# Designing a nanobody against a DUF2188 protein

The target is a DUF2188 domain-containing protein from Bacillota, or possibly one domain of it. Its binding site is mostly helical, mixing hydrophobic side chains with polar and charged ones.

Target sequence: MPWTMNDYPNTWKNFDELERKKAIDIGNAMLKDGYKEGDVIPIATQQAKDWYKDATKDELDELKHKHITQHQKDQSANPKLNDENVHVYFEDDEWKVKTEGAKQASDTFEKKADATKRAQDIADNRGTKVIEHNKNETS

Starting nanobody: QLQLVESGGGLVQAGGSMRLSCAASGSISNNVDGWHRQAPGKQRELVAAIAGDIKAMDDSVKGRFTISRDNTKNTVYLQMNSLKVEDTAVYYCARREYGPLGYEKYWGQGTQVTVSS

This is the structural model for those sequences.
């Protein structure tokens, strides 16, 4: 079960608030990857402490305004769901193709059909799936 | 642009040893690195992770495999001892690091490990 600022391990009880928020964010991502809680807590603890020690004012402000999201794993709905699935989504009046975990869209198209075709080619080459998003979804 | 390149796979007899390497481009940061594997007809599964001084090993490989990282070379290693036929798989290096879309995961292209009896 993913953690929140209201429901987190006792290990993080005495952390500064932003230190704890960072630990939760790291920890939830690792839980999504399939790590056990017993392995996750020590790693997220060390990574958050190391990050917080050297964090700049800009980094702290960015984290302060970040909403912690659930890094939910959906293994039952996608048996090939790895971190390399390919997303098709609409943003800035364009259809975009992006590999899960990528920093930027790899391809941009005017038509959804073209974006879907490209995404399917990429996913087929990797043995993963295409995840299509409706135009009305928040980008 | 982060690249992860695995090497060191090949054919090894059961009971043998092998060391995999994963070279990463870019800078060392506060990141979680790991190894996953995928055997034919099976889903990709976690093998091991390393972050800073802390290591995690899947129960199936505890006592046989060791993960390590050389920060000067930006390289993660998986030392595999007492190999079994069931360890046969494509082994993938993965890294979690922060980017514009959150705590993003990146994959290498994999390296084949084949354990013969």
């Amino acid at each position: 079960m993913p953690w929140t600022m209201n429901d987190y391990p006792n290990t993080w009880k005495n952390f500064d608030e932003l230190e704890r928020k960072k630990a939760i964010d790291i920890g939830n991502a690792m839980l999504k990857d399939g790590y056990k809680e017993g392995d996750v807590i020590p790693i997220a603890t060390q990574q958050a402490k190391d990050w917080y020690k050297d964090a700049t004012k800009d980094e702290l402000d960015e984290l302060k305004h970040k909403h912690i999201t659930q890094h939910q794993k959906d293994q039952s709905a996608n048996p090939k769901l790895n971190d390399e699935n390919v997303h098709v989504y609409f943003e800035d009046d364009e259809w975009k193709v992006k590999t899960e975990g990528a920093k930027q869209a790899s391809d941009t198209f005017e038509k959804k059909a073209d974006a879907t075709k490209r995404a399917q080619d990429i996913a087929d080459n990797r043995g993963t799936k295409v995840i299509e998003h409706n135009k009305n979804e928040t980008s | 642009q982060l690249q992860l390149v695995e090497s060191g796979g090949g054919l090894v007899q059961a009971g043998g040893s092998m060391r995999l390497s994963c070279a990463a481009s870019g800078s060392i940061s506060n990141n979680v690195d790991g190894w996953h594997r995928q055997a034919p007809g099976k889903q990709r599964e976690l093998v091991a992770a390393i972050a800073g001084d802390i290591k995690a090993m899947d129960d199936s490989v505890k006592g046989r495999f060791t993960i390590s990282r050389d920060n000067t070379k930006n390289t993660v290693y998986l030392q595999m001892n007492s190999l079994k036929v069931e360890d046969t798989a494509v082994y993938y290096c993965a890294r979690r690091e922060y980017g514009p879309l959150g705590y993003e995961k990146y994959w290498g292209q994999g390296t084949q490990v084949t354990v013969s009896s």

All structures and outcomes here are computed predictions, untested by experiment. Numbering is sequential along each chain, not by an antibody scheme, and residues are the binder's unless marked as the target's. Each candidate modifies the best design so far, the incumbent, and is compared with it.

## Ala51 to Ile, Lys105 to Asn

Q: How is binding affected by these substitutions?

A: Very negatively, the prediction says. In the incumbent, Ala51 in CDR2 rests against target Ile43 and Gln47, and Lys105 in CDR3 forms a salt bridge with target Asp33. The candidate cannot be placed reliably, so crowding and a lost charge pair are only possible explanations.

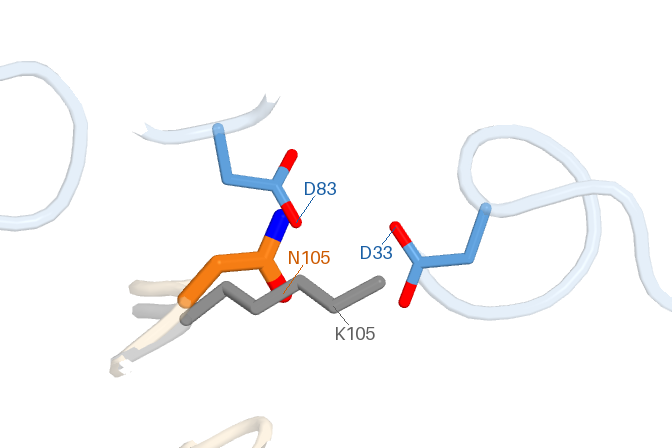
Lys105 to Asn near target Asp33 and Asp83, with the old side chain gray, the new orange and target residues blue. Each close-up shows one of several predicted models, with close polar atoms joined by dashes; some don't hold up in repeat predictions, and the text doesn't count them.

## Asp53 to Asn, Glu104 to Leu

Q: Does this candidate bind less or more avidly than the incumbent?

A: Less avidly, as modelled. Position 53 in CDR2 loses its faint contact with target Gln46, while Leu104 in CDR3 only grazes target Gln75. Neighbouring Tyr103 leaves target Ile26, which may be the cost.

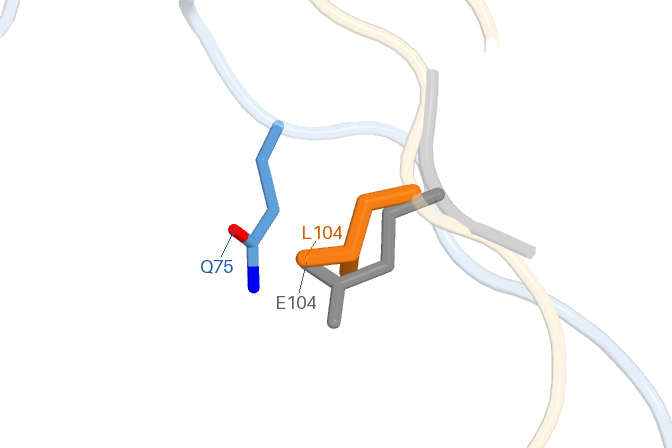
Glu104 to Leu, with target Gln75.

## Asn30 to Asp, Tyr106 to Glu

Q: With this pair, is binding tightened or loosened?

A: Loosened, by the look of the prediction. Asn30 in CDR1 lies against target Gln47, while Tyr106 in CDR3 has no stable partner. Added negative charge may suit this acid-rich site poorly, but the candidate's placement is too uncertain to tell.

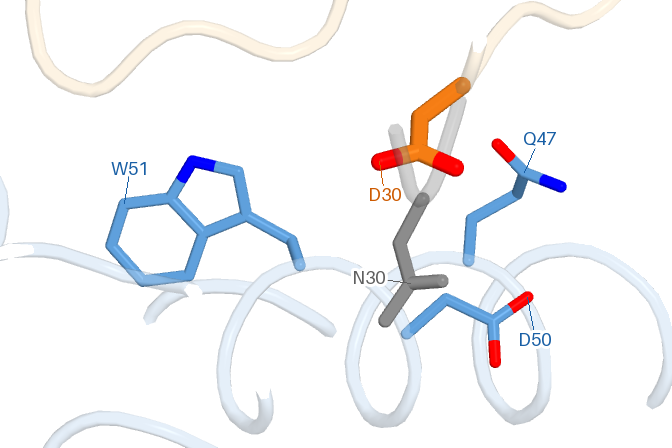
Asn30 to Asp, with target Gln47, Asp50 and Trp51.

## Glu104 to Ser, Lys105 to His

Q: What is the predicted effect on binding?

A: Negative. Position 104 stays unengaged, and the shorter, mostly neutral His105 merely brushes target Asp33, losing the salt bridge. The binder shifts, and Tyr103 comes off target Ile26. Either loss could matter.

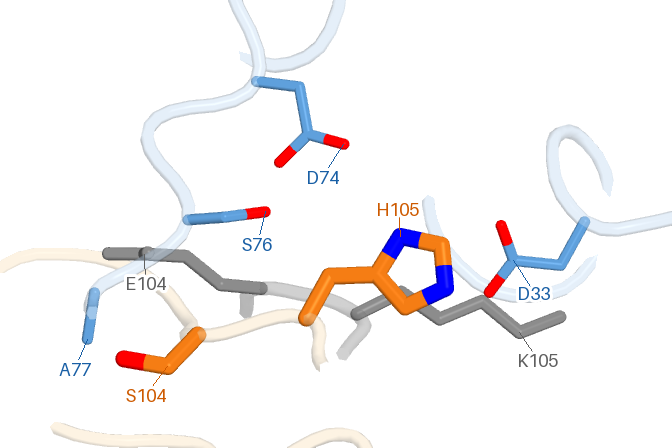
Lys105 to His and Glu104 to Ser, with target Asp33, Asp74, Ser76 and Ala77.

## Tyr98 to Phe, Pro100 to Gly

Q: Could you tell me whether these CDR3 substitutions improve affinity?

A: Yes, predicted affinity improves greatly, and both are carried forward. Tyr98 hydrogen-bonds to target Lys22 and Asp25. Phe98, lacking the hydroxyl, keeps contact with target Ile26 and adds target Met30 and Gln47. Its backbone bonds to target Lys22, as does that of previously unengaged position 100.

As the binder shifts, Gly99 bonds to target Trp51, Leu101 meets target Glu62 and Val32 meets target Tyr35, though Tyr103 leaves target Ala29. Flexible glycine may let the loop settle around a more hydrophobic ring, but neither substitution is tested alone.

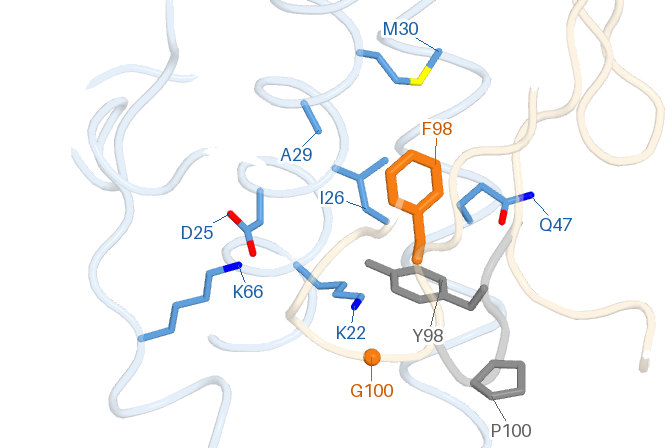
Tyr98 to Phe and Pro100 to Gly, with target Lys22, Asp25, Ile26, Met30 and Gln47.

## Ala51 to Gly, Phe98 to Pro

Q: How does binding respond to this pair?

A: Very negatively, as computed. Without its methyl group, position 51 only skims target Ile43. Pro98 retains target Lys22 and Ile26 but not target Met30 or Gln47, and Gly99 and Gly100 lose their backbone bonds. Both replacements probably fill too little space.

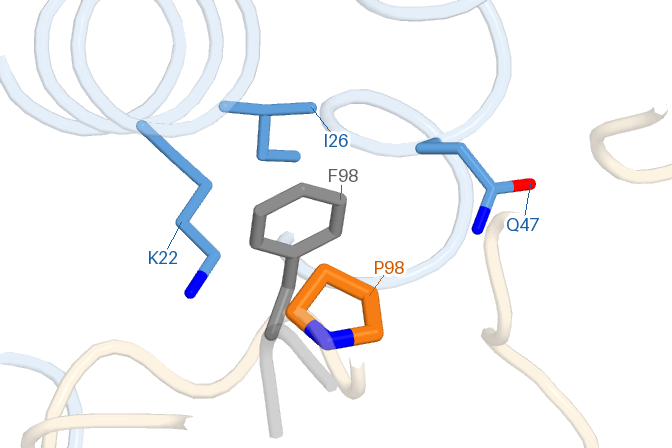
Phe98 to Pro, with target Lys22, Ile26 and Gln47.

## Phe98 to Leu, Gly100 to Pro

Q: May I ask whether this candidate binds less or more avidly?

A: Far less avidly, by prediction. Leu98 trades the ring's contacts for target Trp51, and the backbone bonds to target Lys22 and Trp51 vanish. The loop seems to depend on the aromatic ring, glycine's freedom, or both.

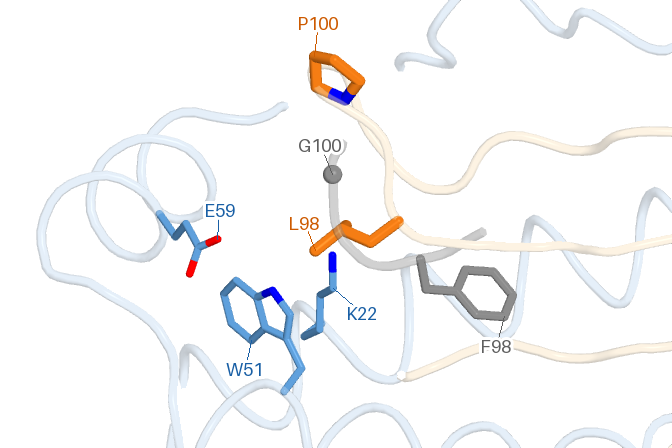
Phe98 to Leu and Gly100 to Pro, with target Lys22, Trp51 and Glu59.

## Asn30 to Asp, Lys105 to Trp

Q: Do these substitutions tighten or loosen binding?

A: They are expected to loosen it. Asp30 puts a negative charge beside target Asp50, which neutral asparagine touches lightly. Trp105 still contacts target Asp33 but cannot form a salt bridge. Both changes plausibly worsen the charge match.

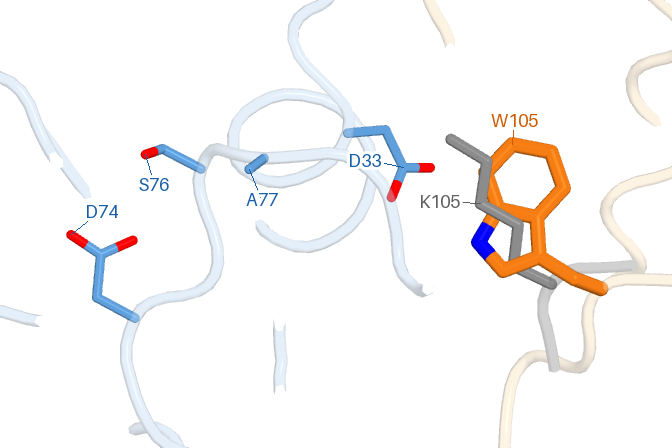
Lys105 to Trp, with target Asp33, Asp74, Ser76 and Ala77.

## Asn30 to Ile, Gly102 to Asn

Q: What is the modelled effect on binding?

A: Positive. Both join the incumbent. Ile30 sits snugly against target Gln47, Asp50 and Trp51, which asparagine only grazes. Position 102 in CDR3 stays unengaged, so isoleucine's nonpolar bulk is the likelier, though unproven, cause. The binder also shifts, gaining a Gly110 backbone bond to target Arg118 and losing those of Gly99 and Gly100.

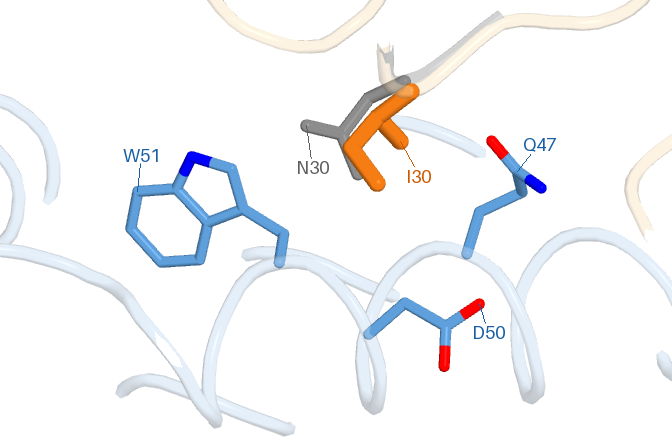
Asn30 to Ile, with target Gln47, Asp50 and Trp51.

## Ala51 to Thr, Ile54 to Phe

Q: Would you tell me whether this CDR2 pair improves affinity?

A: No, predicted affinity drops. Thr51 keeps target Ile43 but loses target Gln47, while Phe54 covers target Pro42, Ile43 and Gln46 as isoleucine does. The larger side chains may fit less well, but CDR3 regains backbone bonds, so the contacts give no clear explanation.

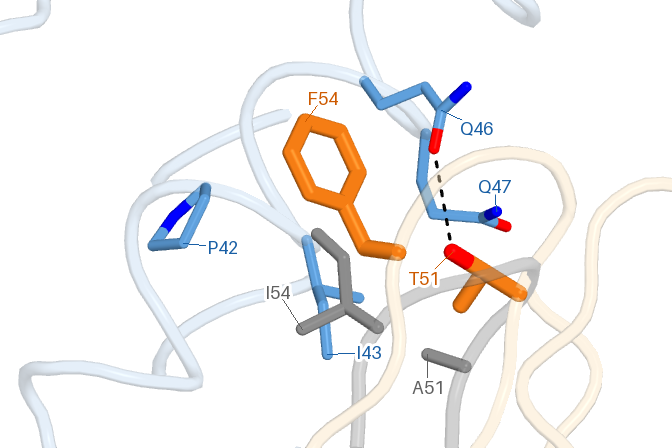
Ile54 to Phe and Ala51 to Thr, with target Pro42, Ile43, Gln46 and Gln47.

## Asp53 to Lys, Lys105 to Ser

Q: How is binding affected here?

A: Negatively, in the model. Position 53 gives up its light touch on target Gln46, and short, uncharged Ser105 loses target Asp33. The missing salt bridge is again a plausible cause.

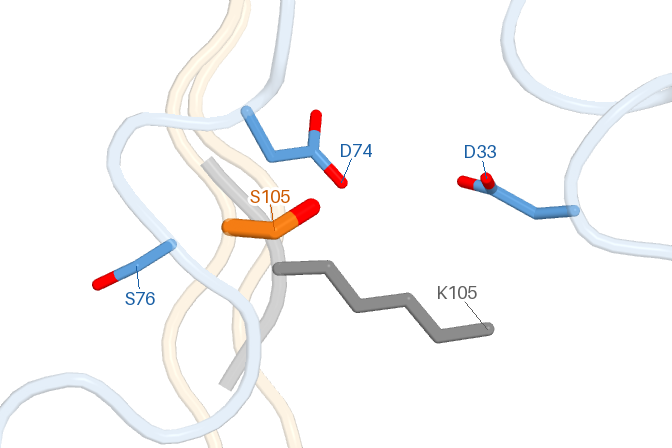
Lys105 to Ser, with target Asp33, Asp74 and Ser76.

## Ala56 to Lys, Gly99 to Tyr

Q: Is the target bound less or more avidly?

A: About equally avidly, as predicted, so the incumbent stays. Position 56 in CDR2 adds a salt bridge to its contact with target Asp39. Tyr99 lies against target Trp51 and Glu59, which glycine hardly reaches, and hydrogen-bonds to both. Ala51 loses target Gln47, but it is unclear why the new contacts bring no gain.

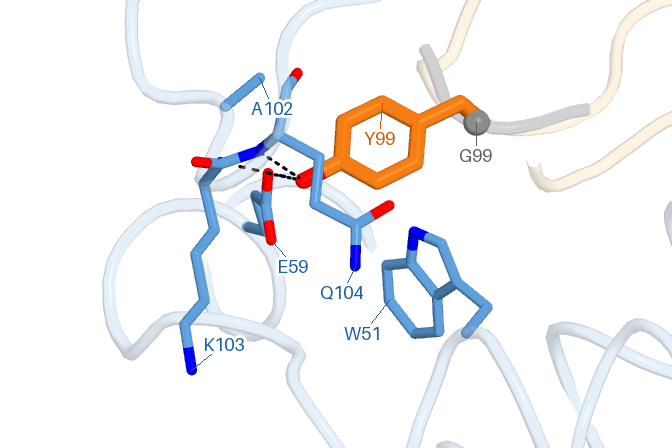
Gly99 to Tyr, with target Trp51 and Glu59.

## Ala51 to Gln, Gly100 to Gln

Q: With two glutamines, is binding tightened or loosened?

A: Greatly loosened, judging by the model. Gln51 keeps alanine's partners, and position 100 moves from the edge of target Lys22 to target Trp51 and Glu59. Meanwhile Ile30 loses target Asp50, and Phe98 its backbone bond to target Lys22. The added bulk may force a poorer fit.

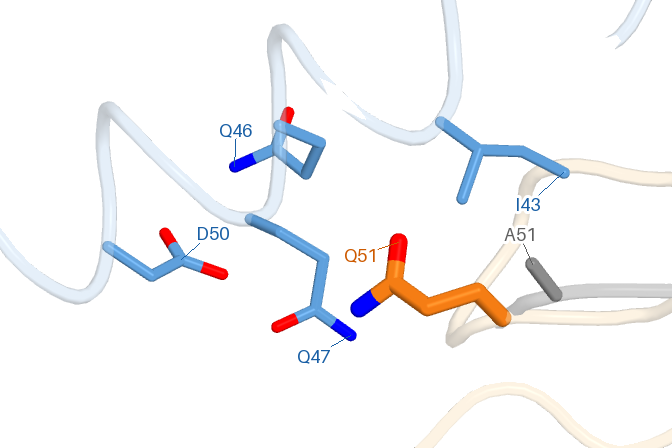
Ala51 to Gln, with target Ile43, Gln46, Gln47 and Asp50.

## Gly99 to Arg, Leu101 to Val

Q: What verdict describes the computed effect on binding?

A: Positive. Both are kept. Where glycine makes only glancing contact, Arg99 lies along target Trp51, bonds to it through the backbone and forms salt bridges with target Asp54 and Glu59. Val101 loses leucine's backbone bond to target Lys66 but nestles against target Glu62, Leu63 and Lys66. A long, positive side chain plausibly suits this aromatic and acidic patch, though valine may share the credit.

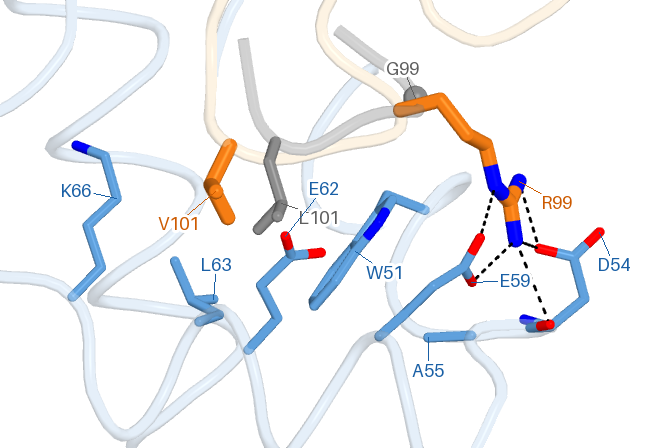
Gly99 to Arg and Leu101 to Val, with target Trp51, Asp54, Glu59, Glu62, Leu63 and Lys66.

## Gly52 to Asp, Met57 to Tyr

Q: Could you say whether these CDR2 substitutions improve affinity?

A: No, predicted affinity is about steady, and neither is kept. Gly52 skims target Gln46 and Gln47, whereas Asp52 approaches the like-charged target Asp50 without evident penalty. Position 57 has no lasting contact either way.

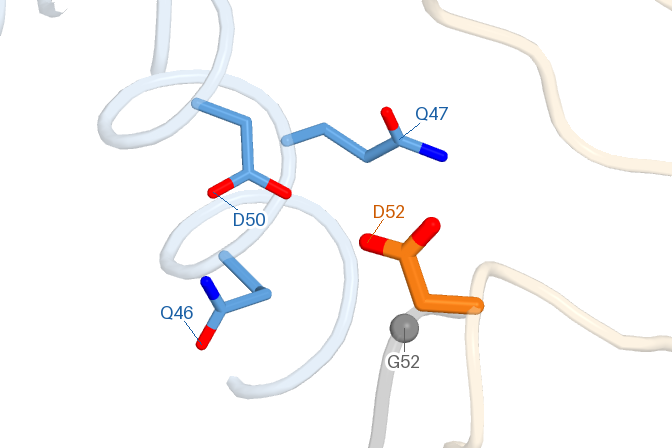
Gly52 to Asp, with target Gln46, Gln47 and Asp50.

## Asn31 to Ala, Gly52 to Asp

Q: How is binding affected by this combination?

A: Hardly at all, as modelled, so the incumbent stands. Position 31 in CDR1 bonds to target Gln47 through its backbone, which alanine preserves. Asp52 again appears tolerated near target Asp50.

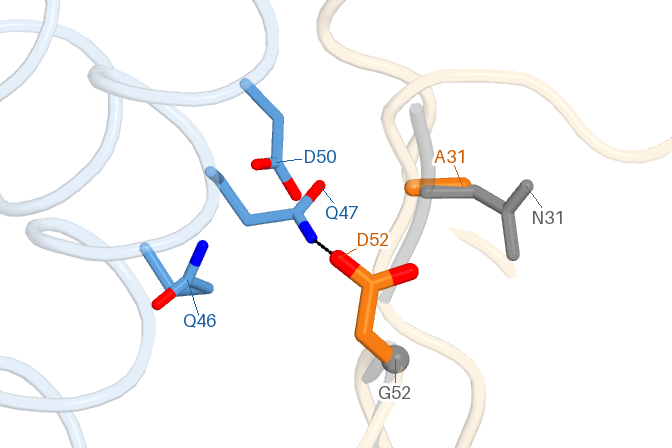
Gly52 to Asp and Asn31 to Ala, with target Gln46, Gln47 and Asp50.

## Asn31 to Ala, Met57 to Tyr

Q: What is the expected effect on binding?

A: Neutral. Neither is adopted. The backbone bond to target Gln47 persists and position 57 remains unengaged, suggesting that neither side chain contributes much.

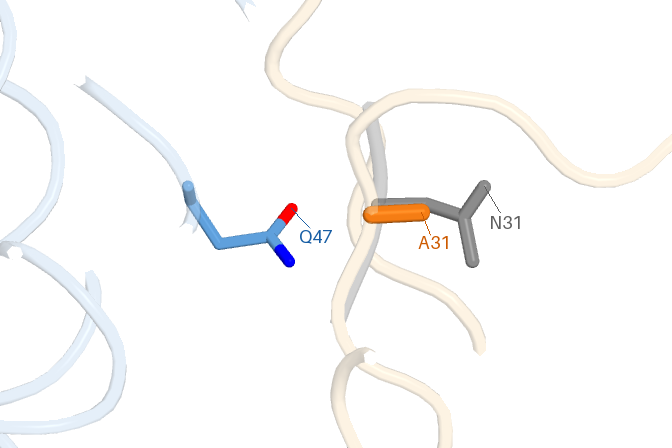
Asn31 to Ala, with target Gln47.

## What the target wants from a binder

The best design combines Asn30 to Ile, Tyr98 to Phe, Gly99 to Arg, Pro100 to Gly, Leu101 to Val and Gly102 to Asn. It is predicted to bind far better than the starting nanobody, with a confidently modelled interface.

Final sequence: QLQLVESGGGLVQAGGSMRLSCAASGSISINVDGWHRQAPGKQRELVAAIAGDIKAMDDSVKGRFTISRDNTKNTVYLQMNSLKVEDTAVYYCARREFRGVNYEKYWGQGTQVTVSS

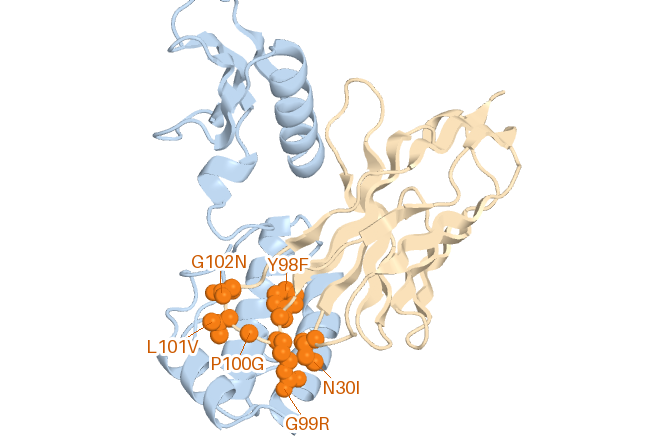
The final complex, with the target pale blue, the binder pale orange and side chains that differ from the start as orange spheres.

Because substitutions come in pairs, individual preferences are inferences. In CDR3, the predictions favor a nonpolar aromatic ring at 98 against target Ile26 and Ala29, arginine at 99 for target Trp51, Asp54 and Glu59, glycine at 100 beside target Lys22, and a compact hydrophobic residue at 101. Positive Arg96 and Lys105 pair with target Asp33.

Elsewhere, they favor hydrophobic Ile30 against target Trp51, and small Ala51 and aliphatic Ile54 around target Ile43. Leu46 and Ala49 on target Tyr35, and Asp59 paired with target Lys36, also support the interface but are never varied.

The predictions argue against removing the charge at 105, placing aspartate at 30, enlarging or shrinking Ala51, and putting proline at 98 or 100.